Scientist: The target is a transcriptional regulator from Pseudomonadota: MKQSEAILRLNAWDLKGHYIFQHRDLKKIFHEDTERNLNETLKRLVKNQILERVARGIYLYTLSKDRFSANTLEIIAKTLRRGEYSYVSLESALSEYGAISQIPVDRLTVMTTGRKGEYKTRYGVIEFTHTKKSVPDIIDSIRSVGRPLRVATEETAIRDLKRVGRNVHLIID

The starting minibinder is: SDEMIAYLKEIYGEDVEEFFADLEFDGMGEEEIFNLLKKYESMTLDDLEQAYDEFLKQHNGPPTVAAFEAFLNQ

The two are predicted to dock like this:
Amino acid sequence: MKQSEAILRLNAWDLKGHYIFQHRDLKKIFHEDTERNLNETLKRLVKNQILERVARGIYLYTLSKDRFSANTLEIIAKTLRRGEYSYVSLESALSEYGAISQIPVDRLTVMTTGRKGEYKTRYGVIEFTHTKKSVPDIIDSIRSVGRPLRVATEETAIRDLKRVGRNVHLIID
Amino acid sequence: SDEMIAYLKEIYGEDVEEFFADLEFDGMGEEEIFNLLKKYESMTLDDLEQAYDEFLKQHNGPPTVAAFEAFLNQ
Repeated sequence: MKQSEAILRLNAWDLKGHYIFQHRDLKKIFHEDTERNLNETLKRLVKNQILERVARGIYLYTLSKDRFSANTLEIIAKTLRRGEYSYVSLESALSEYGAISQIPVDRLTVMTTGRKGEYKTRYGVIEFTHTKKSVPDIIDSIRSVGRPLRVATEETAIRDLKRVGRNVHLIID
Repeated sequence: SDEMIAYLKEIYGEDVEEFFADLEFDGMGEEEIFNLLKKYESMTLDDLEQAYDEFLKQHNGPPTVAAFEAFLNQ
């Protein structure tokens, strides 16, 4: 696919608020490409800095007005665990409540029903911790805040941190 | 090829196509990827993906099938 045509399509999705893509998304957007041609298109777009590969199989449209927004790291986290339940908890959530005395800079702590793991990106570090909570219990323990990820209640964030067994002495109260 | 992907989908399910594409993007050859994934068919796709993500954290420079296979055999 021609780069100019690819940019027009990526920009149209960016205007709808969608500027971070998995490979499956790009396969649909660039549907005229054969599988081989799609890989060549993606490699060219990354080489020319139109796309940035922010993690394995995840691409960011670099011309997005939202590229450096606070939402970017949360969208990456949500994409990394697509199909799972994930929420901001632990130190990140407690920092937002003012309930912890020290916070890591540029670090997002996420509880997930998916695999644990740490992902370093140029937008910050994502740390996933696995939760065995049932989905109904998760839903009762989180709230919507107008961001890509939901956030634990303060009580849940404290409980989650205690279960992980770290930085508990930093909790305020 | 389409035949390679169809074979791997029978083993790993539909999501293997994306993993295959990720390995190709990292510079691995189509035939090498196929032989690797066929050889390790006793592993789930989830376990292979997790292993690859861990391998990438340790590996300096471009990944290769040979280096990833060595990691799997540790």

Colleague: All structures and binding outcomes here are computed predictions, not measurements.

Scientist: In binder helix 2, E17 forms a salt bridge with target K27 but sits near the target's like-charged E35. In which direction does E17→N push binding?

Colleague: Upward, in the prediction, so this design becomes the baseline for comparison. N17 packs against target H23 and E35 and hydrogen-bonds to E35 and N39, while binder D2 gains hydrogen bonds to target T34 and R36. The neutral amide probably replaces repulsion with hydrogen bonding.

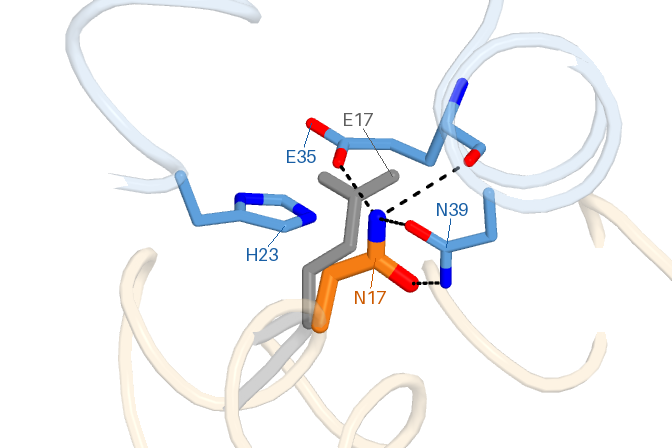
E17→N beside target H23, E35 and N39, with the old binder overlaid on the new pose (old side chain gray, new orange, target residues blue). Only one of the repeated predictions is pictured each time, with dashes for its possible hydrogen bonds; some don't hold up in repeat predictions, and the text doesn't count them.

Scientist: Binder E18 rests against target H23 and G57, and Q50, in binder helix 4, against target R115. Is E18→D + Q50→H harmful or helpful?

Colleague: Harmful, the predictions suggest, so the baseline stays. D18 hydrogen-bonds to H23 and H50 still meets R115, but binder N17 and A21 lose packing against target H23 and N39, respectively. That loosening may be the cost, though this design cannot separate the swaps.

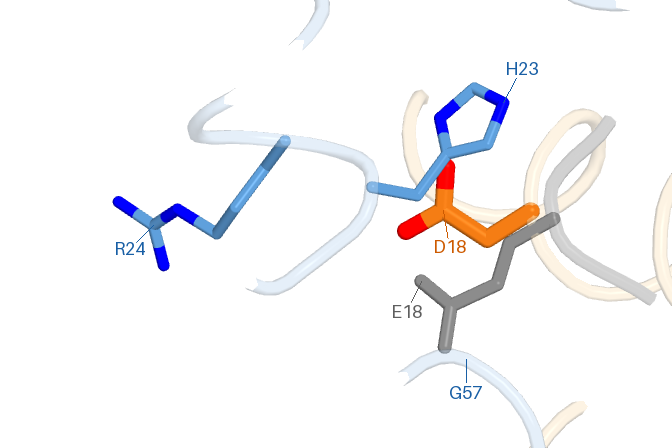
E18→D with target H23, R24 and G57.

Scientist: How is the favorability of binding affected by E18→D alone, at that same H23 and G57 contact?

Colleague: It is predicted to drop sharply, and no reliable bound arrangement emerges. Aspartate may hold its charge awkwardly close to the helix. Q50→H apparently softens the damage in the paired design.

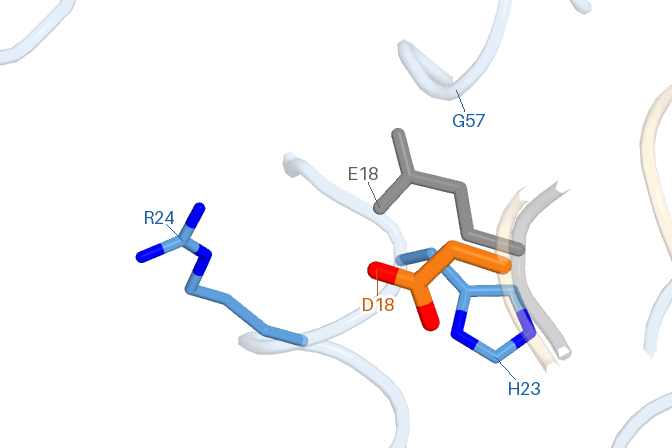
E18→D near target H23, R24 and G57.

Scientist: In binder helix 4, Q50 touches target R115, while K57 has no consistent partner. What does Q50→E + K57→N do to affinity?

Colleague: It raises predicted affinity, and both swaps join the baseline. E50 still lies against R115, N57 has no steady partner either, and binder E49 gains a salt bridge to target R56. A more negative helix plausibly suits these arginines, but neither swap can be credited alone.

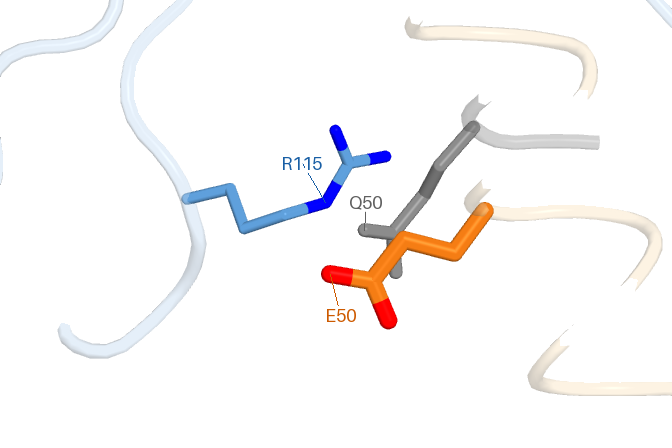
Q50→E beside target R115.

Scientist: Binder E24, in helix 2, forms salt bridges with target R36 and K43, near the target's E40. Briefly: E24→R and binding?

Colleague: It greatly impairs modelled binding. The bridges vanish and R24 puts positive charge beside K43, probably turning attraction into repulsion.

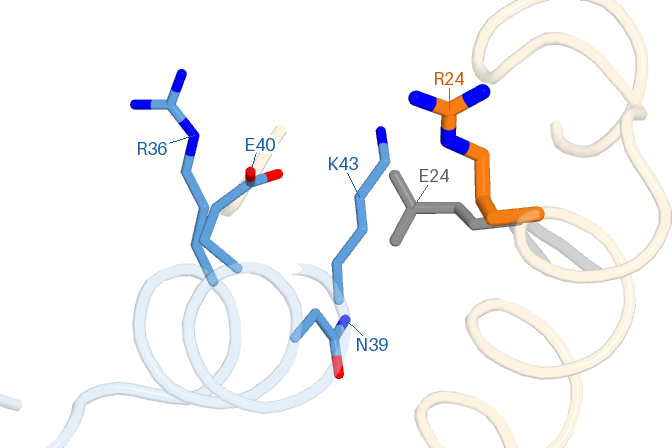
E24→R among target R36, N39, E40 and K43.

Scientist: Binder N17 hydrogen-bonds to target E35 and N39. Hypothetically, would reverting it with N17→E make binding worse or better?

Colleague: Worse, as computed, so N17 stays. Glutamate still touches E35, but loses those hydrogen bonds and brings like charges together again. That supports a preference for a neutral amide here.

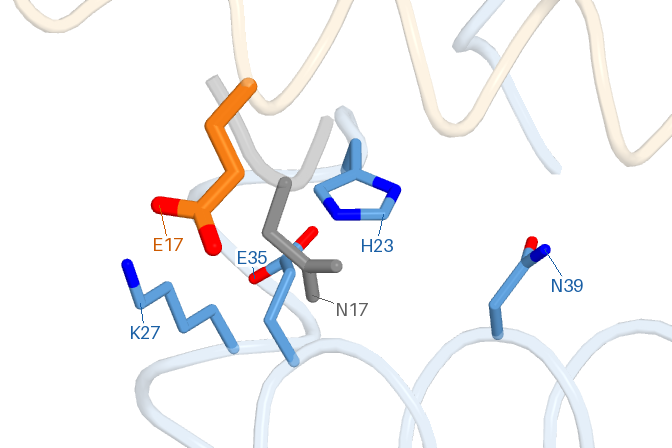
N17→E with target H23, K27, E35 and N39.

Scientist: In the current baseline, binder E18 packs only against target H23. Which way does E18→D push binding now?

Colleague: Steeply downward, by prediction. D18 keeps H23 and even gains a salt bridge to target K27, but binder D2 and I5, in helix 1, lose contacts along target T34 to R36. The local gain may come at the expense of the wider fit.

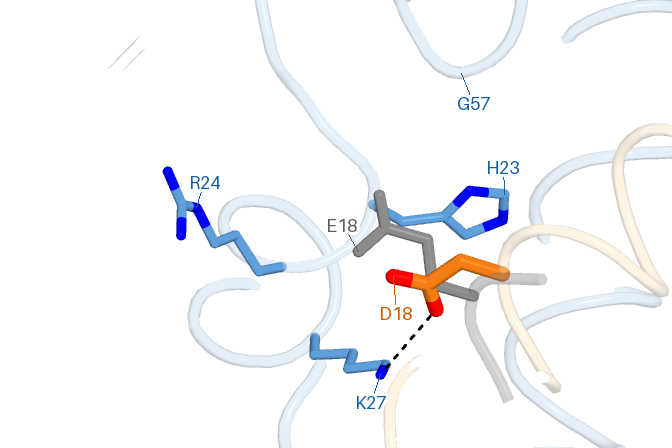
E18→D with target H23, R24, K27 and G57.

Scientist: At that same contact with target H23, does E18→V help or harm?

Colleague: It harms predicted binding. V18 still touches H23, but binder D22 and E49 lose their salt bridges to target R56. Valine branches close to the backbone, which may disturb how helix 2 sits.

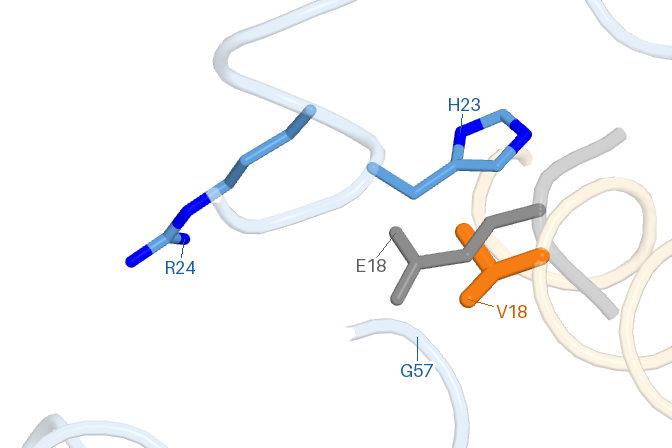
E18→V near target H23, R24 and G57.

Scientist: Binder F25, in helix 2, nestles among target L42, K43, V46, R53 and Y59, and Y52, in binder helix 4, leans on target R56. How does F25→D + Y52→R affect the favorability of binding?

Colleague: Computed favorability falls a long way, with no dependable placement of the binder. Aspartate would put charge into a largely hydrophobic patch, and arginine would face another arginine. Either or both could be responsible.

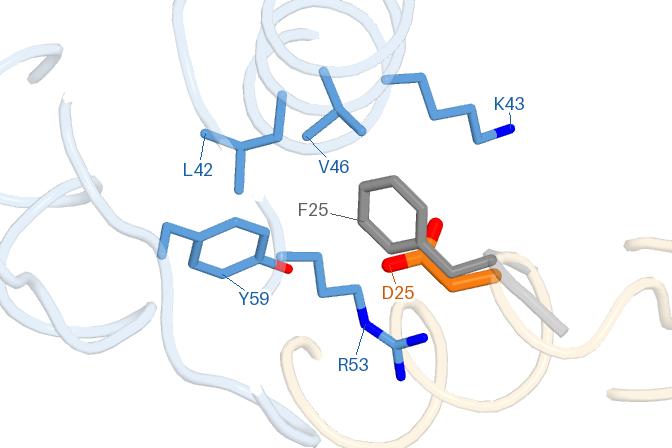
F25→D, overlaid on the earlier design's pose, with target L42, K43, V46, R53 and Y59.

Scientist: Back at binder E24, which pairs with target R36 and K43, what does E24→L do to affinity?

Colleague: It lowers expected affinity greatly. L24 only grazes target N39. Since both neutral and positive replacements fare badly, the acid's salt bridges probably matter in themselves.

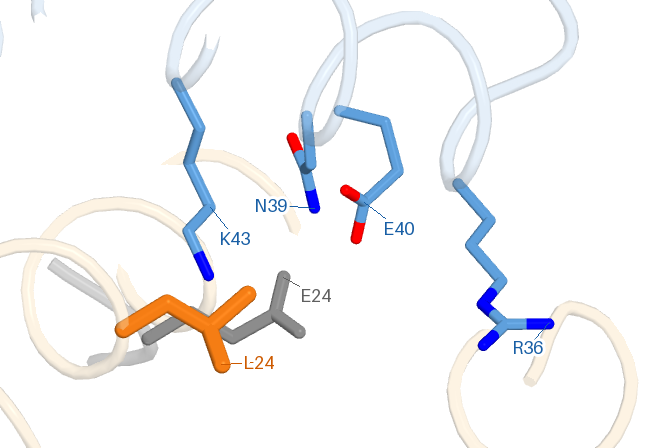
E24→L among target R36, N39, E40 and K43.

Scientist: In helix 2, binder D22 forms salt bridges with target R53 and R56 and hydrogen-bonds to the target's G57 backbone. In brief: D22→E and binding?

Colleague: Predicted binding suffers. E22 keeps its bonds to R53 and G57 and adds one to target Y59, but loses the R56 bridge, and binder helix 1 loses contacts too. The extra length may shift the binder.

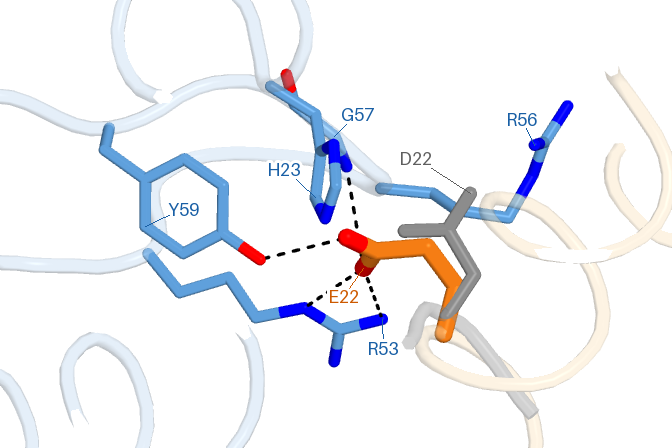
D22→E with target H23, R53, R56, G57 and Y59.

Scientist: Binder D2, in helix 1, hydrogen-bonds to target T34 and the R36 backbone. Would D2→S make binding worse or better?

Colleague: Worse, as modelled. S2 merely brushes R36, and binder N17 loses a hydrogen bond to target E35. Serine is probably too short to stand in for the carboxylate.

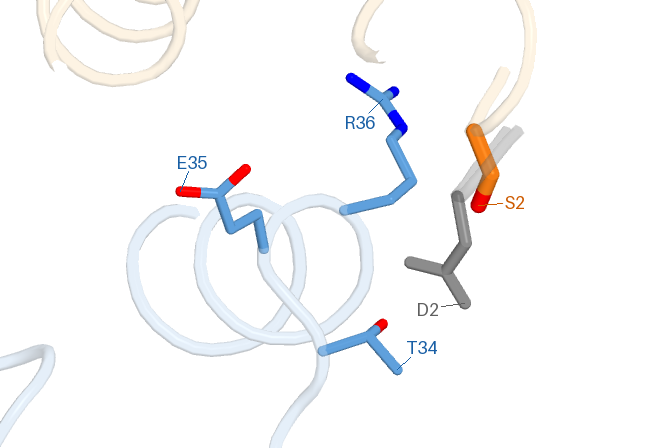
D2→S beside target T34, E35 and R36.

Scientist: S1, in the binder's opening loop, makes only faint contact with target R36. In which direction does S1→E move binding?

Colleague: Downward, in the prediction. E1 forms a salt bridge with R36, but binder D2 loses its hydrogen bonds to the target and I5 no longer packs against R36. The new pairing may compete with a more useful arrangement.

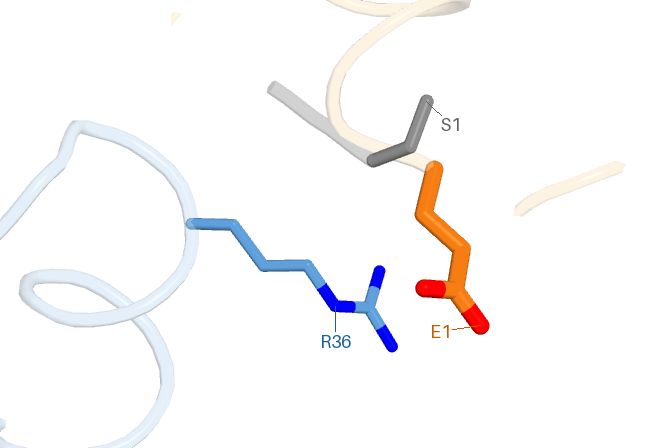
S1→E beside target R36.

Scientist: Binder F19, in helix 2, only skims target R56. Is F19→T harmful or helpful?

Colleague: Very harmful, the prediction suggests, leaving no trustworthy bound structure, so F19 stays. Its slight target contact doesn't explain this; the ring may support the binder's own fold.

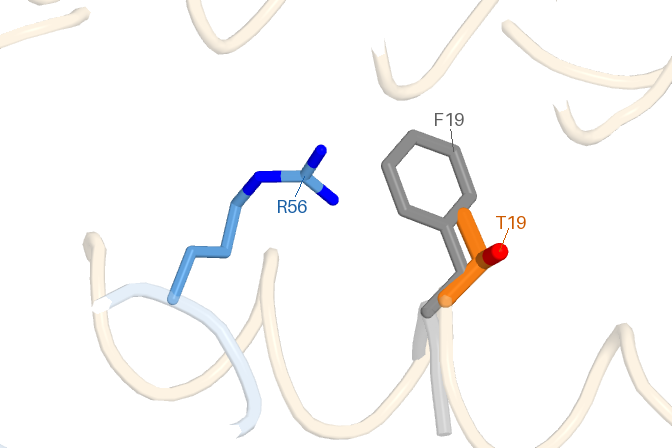
F19→T beside target R56.

Scientist: In the baseline, binder E18 rests against target H23. How does E18→S affect the favorability of binding?

Colleague: It is predicted to rise, and this design becomes the baseline. S18 maintains the H23 contact, and binder N17 gains a backbone hydrogen bond to target N39. A small, uncharged, unbranched residue may let its neighbor settle better than glutamate, aspartate or valine does.

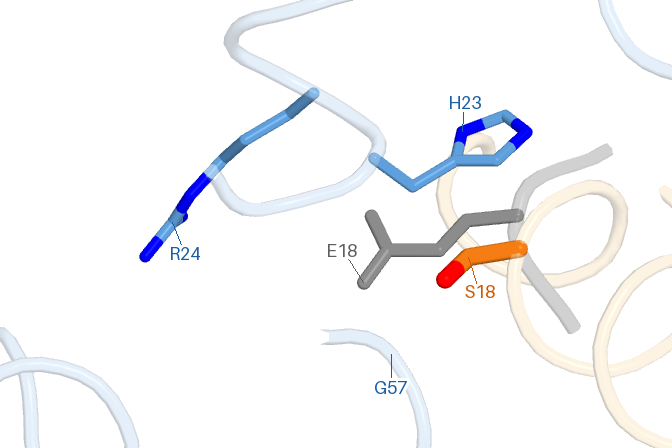
E18→S near target H23, R24 and G57.

Scientist: Which design is best overall?

Colleague: The one with E17→N + E18→S + Q50→E + K57→N, predicted to bind far better than the start, with a confidently modelled interface: SDEMIAYLKEIYGEDVNSFFADLEFDGMGEEEIFNLLKKYESMTLDDLEEAYDEFLNQHNGPPTVAAFEAFLNQ

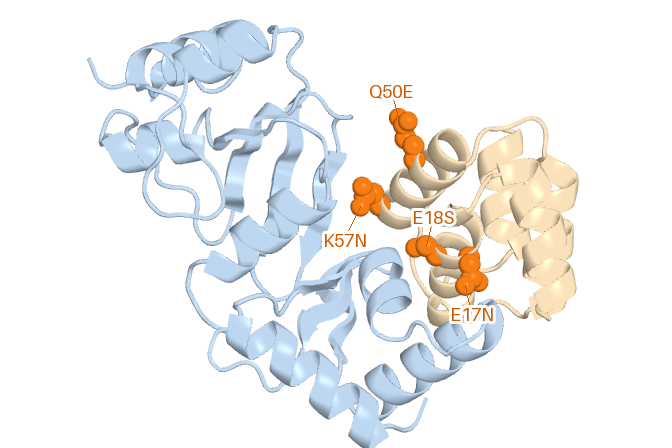
The final complex, with the target pale blue, the binder pale orange and side chains that differ from the start as orange spheres.

Scientist: What does this target want from a binder?

Colleague: The predictions favor an interface centered on binder helix 2: a neutral amide at 17, a small serine at 18, a short acid at 22 for target R53 and R56, and an acid at 24 for target R36 and K43. They favor keeping binder F19 and D2, and probably F25 in its hydrophobic patch, with Y52 and an acidic helix 4 facing target R56 and R115.

They disfavor glutamate at binder position 17, aspartate or valine at 18, loss of the negative charge at 24, and new contacts that cost helix 1 its hold on target T34 to R36.